Q: What surface of the target does the binder cover?

A: The target is a bacterial DUF4286 domain-containing protein, and the nanobody covers a largely hydrophobic patch of helices and strands, rich in aromatic side chains. All structures and binding outcomes here are computed predictions, not measurements.

Q: These are the sequences, each numbered sequentially, without antibody numbering.

Target: MNLYEIWVDLAPGAKDRELISAIQNWLDHHVQNQTIETYRISRRKFGFGFAPLGEFHITIETSDLAQLDAAFSLTATRTGDVEHLHREVYSRVTNYHAALYRDFPDPQDMR

Starting nanobody, the first baseline: QVQLQESGGGLVQAGGSLRLSCAASGNILALIFLGWYRQAPGKEREFVAAIDFFGFTKYADSVKGRFTISRDNAKNTVYLQMNSLKPEDTAVYYCASGDREYWGQGTQVTVSS

Here is the predicted structure of the unmutated complex.
Amino acid sequence: MNLYEIWVDLAPGAKDRELISAIQNWLDHHVQNQTIETYRISRRKFGFGFAPLGEFHITIETSDLAQLDAAFSLTATRTGDVEHLHREVYSRVTNYHAALYRDFPDPQDMR
Amino acid sequence: QVQLQESGGGLVQAGGSLRLSCAASGNILALIFLGWYRQAPGKEREFVAAIDFFGFTKYADSVKGRFTISRDNAKNTVYLQMNSLKPEDTAVYYCASGDREYWGQGTQVTVSS
Repeated sequence: MNLYEIWVDLAPGAKDRELISAIQNWLDHHVQNQTIETYRISRRKFGFGFAPLGEFHITIETSDLAQLDAAFSLTATRTGDVEHLHREVYSRVTNYHAALYRDFPDPQDMR
Repeated sequence: QVQLQESGGGLVQAGGSLRLSCAASGNILALIFLGWYRQAPGKEREFVAAIDFFGFTKYADSVKGRFTISRDNAKNTVYLQMNSLKPEDTAVYYCASGDREYWGQGTQVTVSS
């Protein structure tokens, strides 16, 4: 499983429920097109340390690299609809951080 | 594999503008996060700007408000619009993948006073 991990804060003046609806609209579109397996949205309940962890955490799961490539291709070829869905999210967030994780140990190494 | 090709460098007077391009091809994983780095003579390579495939951006403090990174996903091309250029922006500019495993050849930017 590939895990696209995103952390963001709510932008000044943005509303949390509107941000969540925008993320759901965006990622439900990808689920419907089978370009991602699923996603999860969570909100920080308690933190520790000095790391700039965002208040909202989004995990996007893809089964393999081919599915992730399909997500990128969908974004590249559907500029009108997908661009609007993206804009509704990124206009409401700040402090964006992201990384791509994979399952570990690797499936090949578990033999 | 991944190939990154920069273009658009050159000589410009202080206060001027340049637009760099990075044409990318190959494995999608290496293209998810793309960025610009620069290296002046005798200095270490430093981060300039980065963008993910969704369009979220980050900038070094030294270039905020003057430089804009963007991407065209249909063309697999990332751009760096550099405005209000200063002599200290003189460097070789490199396009790189987010894991910094893949680099372009670099393009020279020279800002004269």

Mutations are always in the binder. Its Phe33, in CDR1, rests on target Tyr4, Ala98 and Ala99. What does Phe33Ile do to the interaction?

A: It loosens the predicted interaction. The mutant has no reliable pose, but in this setting isoleucine may cover the strands less well than a flat ring.

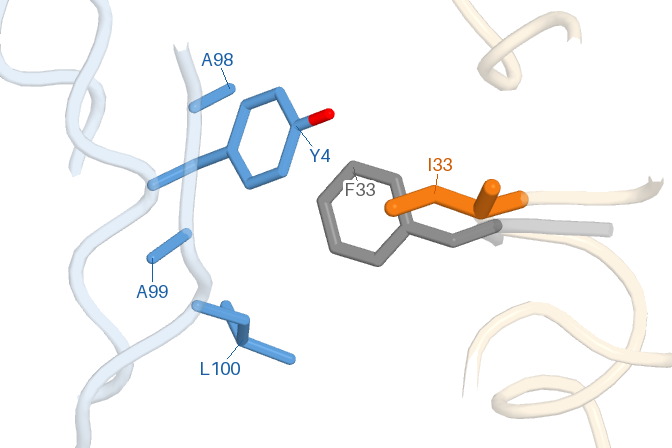
Phe33Ile near target Tyr4, Ala98 and Ala99, with the old side chain gray, the new one orange and target residues blue. Throughout, dashed lines are the polar contacts of just the one model drawn; some don't hold up in repeat predictions, and the text doesn't count them.

Q: In CDR2, Phe54 touches target Tyr4, Trp26 and His86, and Lys58 hydrogen-bonds to target His97. Would Phe54Leu/Lys58Trp bind any differently from the baseline?

A: Yes, more weakly, by prediction. Its placement is uncertain; losing either the ring or the lysine's bond could be responsible.

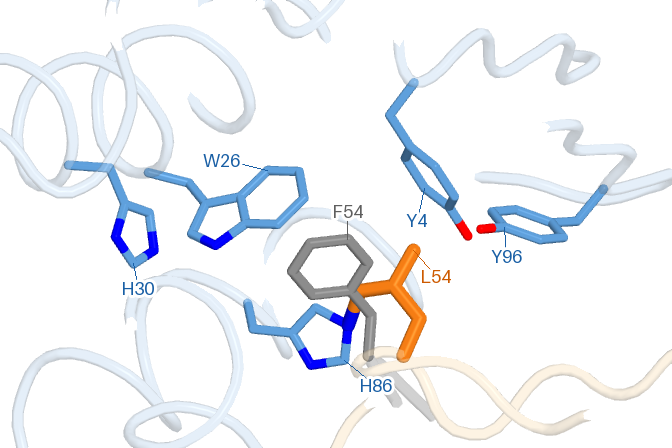
Phe54Leu near target Tyr4, Trp26 and His86.

Q: CDR1's Ile32 meets target Leu68, next to Phe33 on the strands. How does Ile32Tyr/Phe33Ile affect affinity?

A: Predicted affinity decreases, with no dependable pose. Phe33Ile is already unfavorable alone, so tyrosine's own effect is unclear.

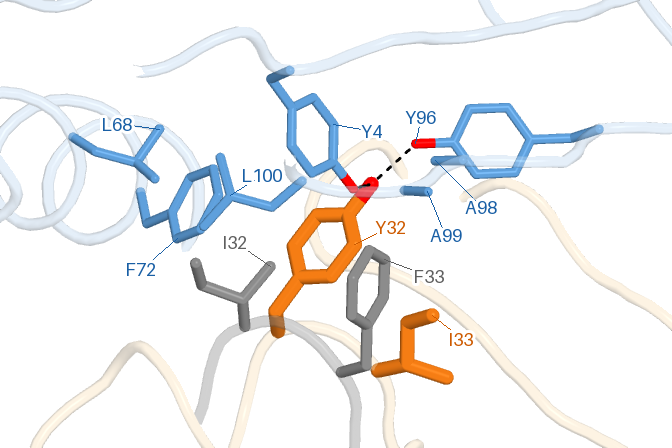
Ile32Tyr/Phe33Ile near target Tyr4, Leu68 and Ala98.

Q: Leu29 in CDR1 touches target Leu65, while Phe54 lies among target aromatics. Leu29Phe/Phe54Leu beats the baseline: agree or disagree?

A: Disagree; it is predicted to bind worse, and its position is unresolved. Both mutants containing Phe54Leu fall behind, which casts suspicion on that mutation without isolating it.

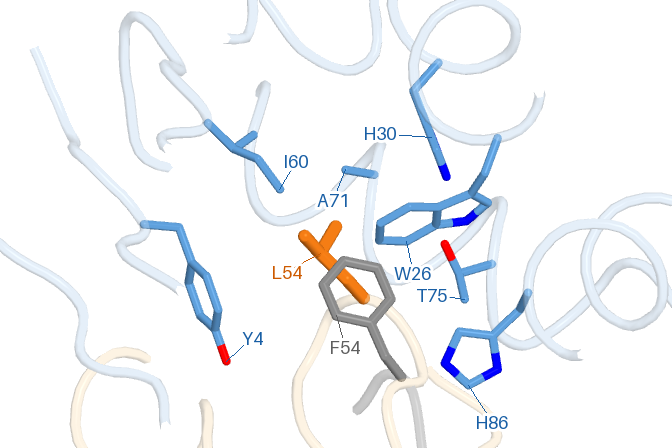
Phe54Leu near target Tyr4, Trp26 and Ile60.

Q: Leu29Arg/Phe33Tyr changes the residues touching target Leu65 and the Tyr4 patch. How does it compare?

A: It is expected to bind worse, and no clear pose emerges. A charge and a hydroxyl may be costly to bury against nonpolar surface.

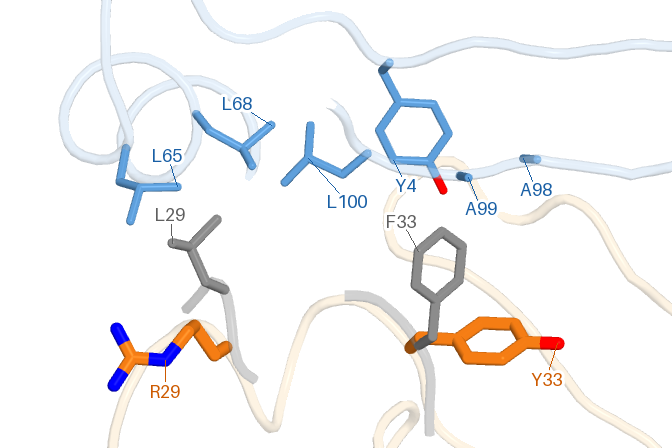
Leu29Arg/Phe33Tyr near target Leu65, Tyr4 and Ala98.

Q: CDR2's Asp52 hydrogen-bonds to target Tyr4 and Tyr96, and Leu29 meets target Leu65. What does Leu29Phe/Asp52Gly do?

A: The modelled interaction loosens, leaving the placement doubtful. Glycine has no side chain to make those bonds, though the bulkier residue 29 could also matter.

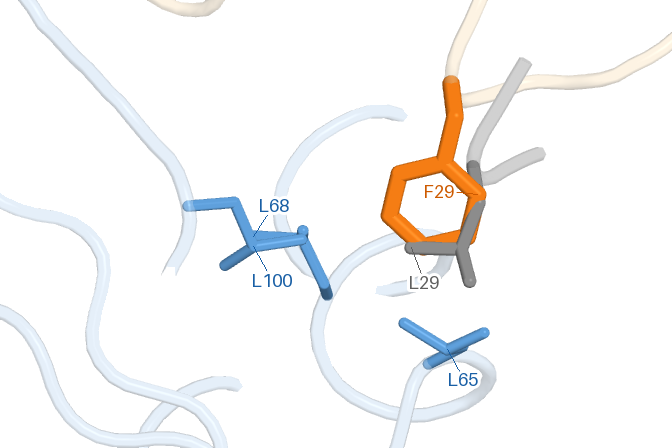
Leu29Phe near target Leu65, Leu68 and Leu100.

Q: Phe54 lies against target Trp26, and its CDR2 neighbor Phe56 against target Tyr90, Val93 and Tyr96. Would Phe54Asn/Phe56Leu bind differently?

A: Yes, more weakly in the prediction. No trustworthy pose results, but removing two rings plausibly leaves this hydrophobic surface underfilled.

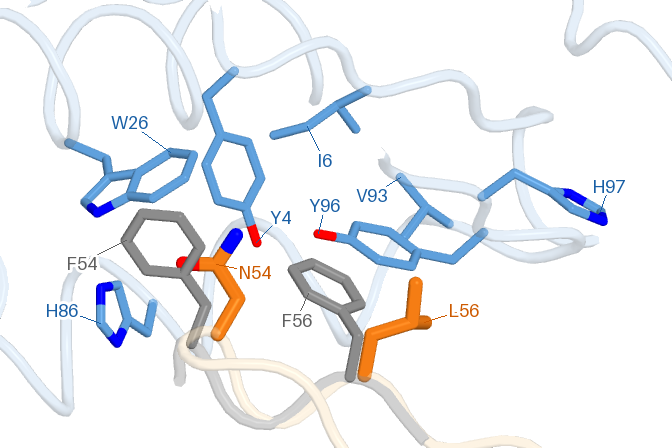
Phe54Asn/Phe56Leu, laid onto the baseline pose, near target Tyr4, Trp26 and Tyr96.

Q: Ile32Glu/Phe54Arg replaces the residues against target Leu68 and Trp26. What happens to affinity?

A: Computed affinity falls, and the binder has no settled position. Both mutations put charges into hydrophobic contacts, where shedding water is probably expensive.

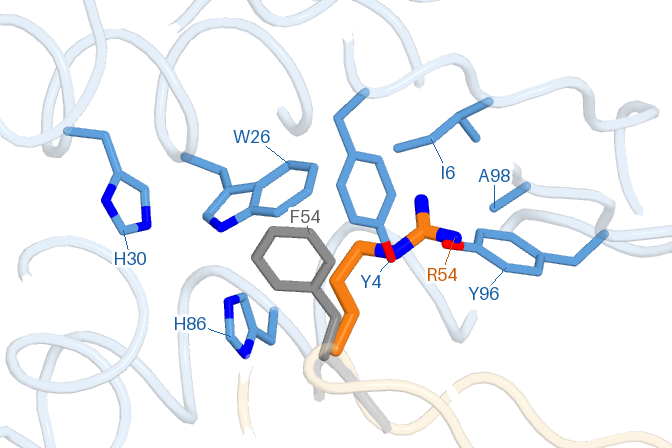
Phe54Arg, laid onto the baseline pose, near target Tyr4, Trp26 and His86.

Q: Phe54Val/Lys58Ile alters the ring beside target Trp26 and the lysine bonded to target His97. Would you agree that it is a better binder?

A: No, the prediction is worse, again without a firm pose. Valine is much shorter than phenylalanine and isoleucine cannot donate a side-chain hydrogen bond; either could explain it.

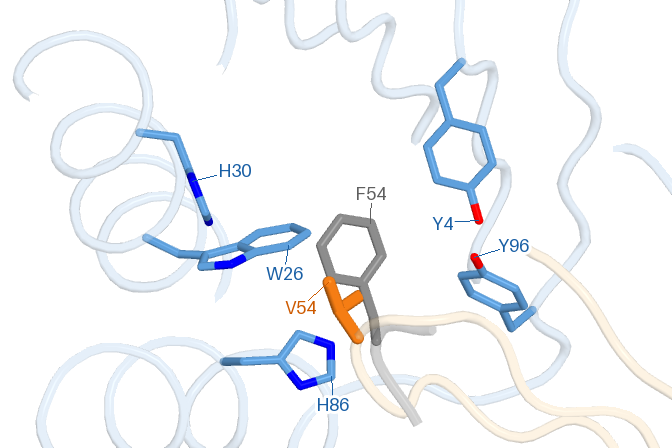
Phe54Val near target Tyr4, Trp26 and His86.

Q: How does Asp52Gly alone compare, at the position bonded to target Tyr4 and Tyr96?

A: It is predicted to bind worse. The pose is uncertain, but this single mutation suggests that the carboxylate anchors CDR2 to the two tyrosine hydroxyls.

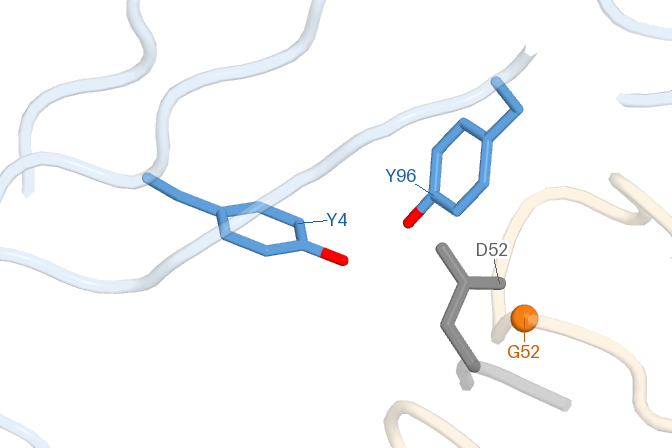
Asp52Gly near target Tyr4 and Tyr96.

Q: Phe33 and Asp52 both contact target Tyr4. What does Phe33Ile/Asp52Gln do to the interaction?

A: It weakens in the model, with no convincing placement. Glutamine is longer and neutral, so may bond less well, but Phe33Ile could account for the loss by itself.

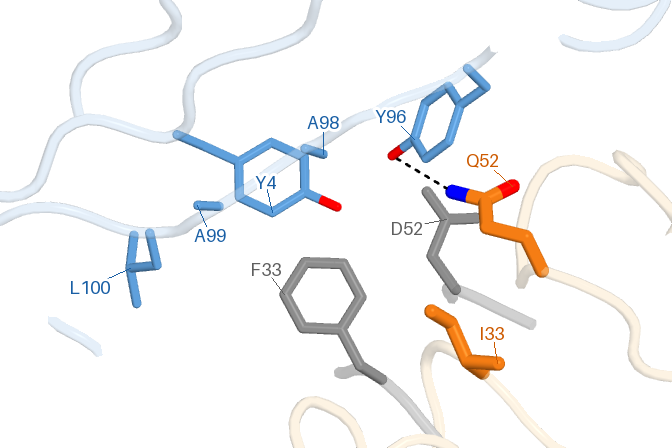
Phe33Ile/Asp52Gln near target Tyr4, Tyr96 and Ala98.

Q: In CDR2, Phe53 touches target Tyr4 and Phe72, while Gly55 has no consistent contact. Would Phe53Met/Gly55Leu change binding?

A: Yes, it is predicted to bind more strongly, and becomes the baseline. Met53 keeps both partners and adds target Leu68 and Ala71, while Leu55 reaches Thr75. Binder Phe56 gains Trp26 and Val89, though Phe54 loses His86. Flexible methionine and an added leucine may fit the helical surface better, but their contributions are not separated.

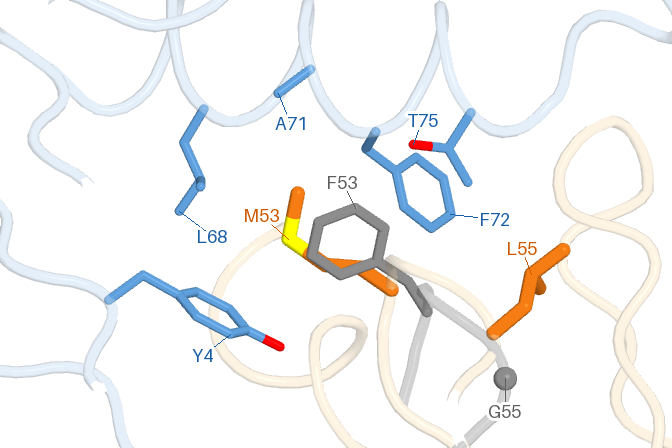
Phe53Met/Gly55Leu near target Leu68, Ala71, Phe72 and Thr75.

Q: On this baseline, how does Asp52Phe, at the position bonded to target Tyr4 and Tyr96, affect affinity?

A: Predicted affinity drops sharply, and no credible pose remains. Since both glycine and phenylalanine do worse, the site probably needs hydrogen bonding more than bulk.

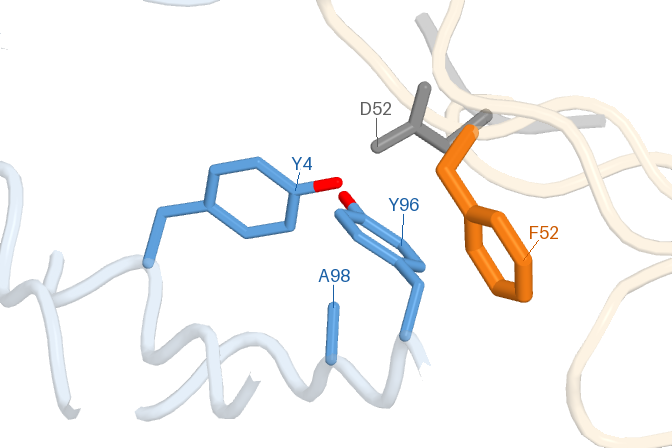
Asp52Phe near target Tyr4, Tyr96 and Ala98.

Q: CDR1's Ile28 now touches target Asp69 and Phe72. Ile28Leu improves on the baseline: agree or disagree?

A: Agree; it is expected to bind better and is carried forward. Leu28 keeps both contacts and adds target Leu65. Branching farther from the backbone probably lets it reach along the helix.

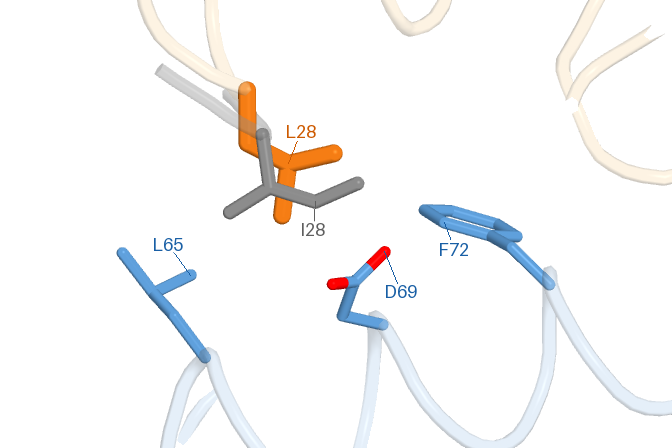
Ile28Leu near target Leu65, Asp69 and Phe72.

Q: Met53 now rests on target Phe72. Leu55 touches target Thr75 and His86, with a backbone hydrogen bond to the latter. How does Met53Ile/Leu55Gly compare?

A: It is predicted to bind far worse. Ile53 touches target Tyr4, Leu68 and Phe72, but Gly55 only grazes His86. Binder Leu28, Ile32 and Phe54 all lose Phe72, while Ile32 gains Leu68 and framework Asn73 gains Phe72 and Ala76. Losing leucine's packing, or adding stiffer isoleucine, may shift the loops unfavorably.

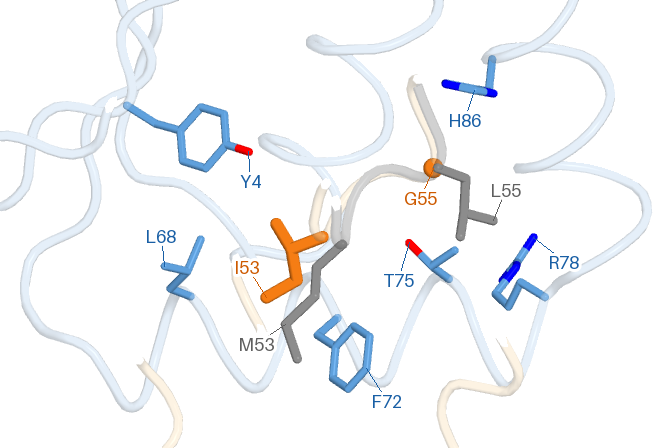
Met53Ile/Leu55Gly near target Phe72, Thr75 and His86.

Q: In the current baseline, neither Phe33 nor CDR2's Thr57 contacts the target consistently. What does Phe33Ile/Thr57Met do?

A: It tightens the predicted interaction, and both mutations are kept. Ile33 only brushes target Tyr4, Tyr96 and Ala98, while Met57 lies against Tyr90. Binder Leu55 also gains Tyr90, and Phe56 gains Ile6 and Val93 but loses His86. Methionine's reach may help, and Phe33 may be easier to replace once disengaged, though neither mutation is isolated on this baseline.

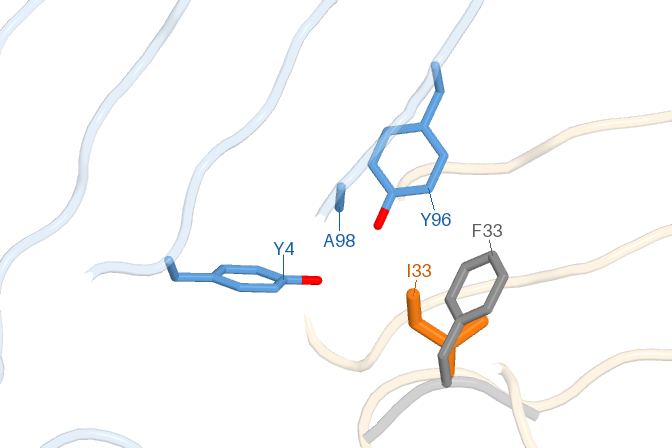
Phe33Ile near target Tyr4, Tyr96 and Ala98.

Q: Which design is best overall?

A: The one carrying Ile28Leu/Phe33Ile/Phe53Met/Gly55Leu/Thr57Met. It is predicted to bind far better than the start, with moderate confidence in its interface.

Final sequence: QVQLQESGGGLVQAGGSLRLSCAASGNLLALIILGWYRQAPGKEREFVAAIDMFLFMKYADSVKGRFTISRDNAKNTVYLQMNSLKPEDTAVYYCASGDREYWGQGTQVTVSS

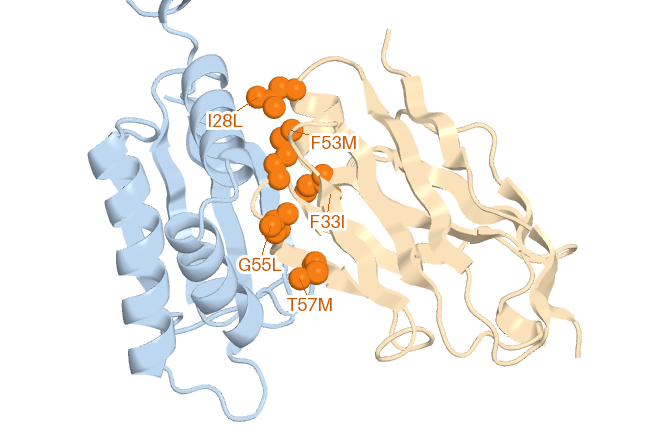
The whole final complex, with the target pale blue, the binder pale orange and side chains that differ from the start as orange spheres.

Q: What does this target want from a binder?

A: The predictions favor a hydrophobic CDR2 around a polar anchor: binder Asp52 bonded to target Tyr4 and Tyr96. Binder Phe54 fits among target Tyr4, Trp26, Ile60, Ala71 and Phe72, while Phe56 spans Ile6, Trp26, Val89, Tyr90, Val93 and Tyr96. Binder Lys58 keeps its bond to target His97. Support for these three comes only from paired mutations.

Around them, the predictions favor aliphatic side chains: binder Met53 on target Phe72, Leu55 and Met57 on Tyr90, and CDR1's Leu28, Leu29 and Ile32 along the helix bearing Leu65 and Phe72. Position 33 appears to depend on context. They argue against replacing Asp52 and, less firmly, against removing the rings at 54 and 56, returning 55 to glycine, or putting charges into the hydrophobic contacts.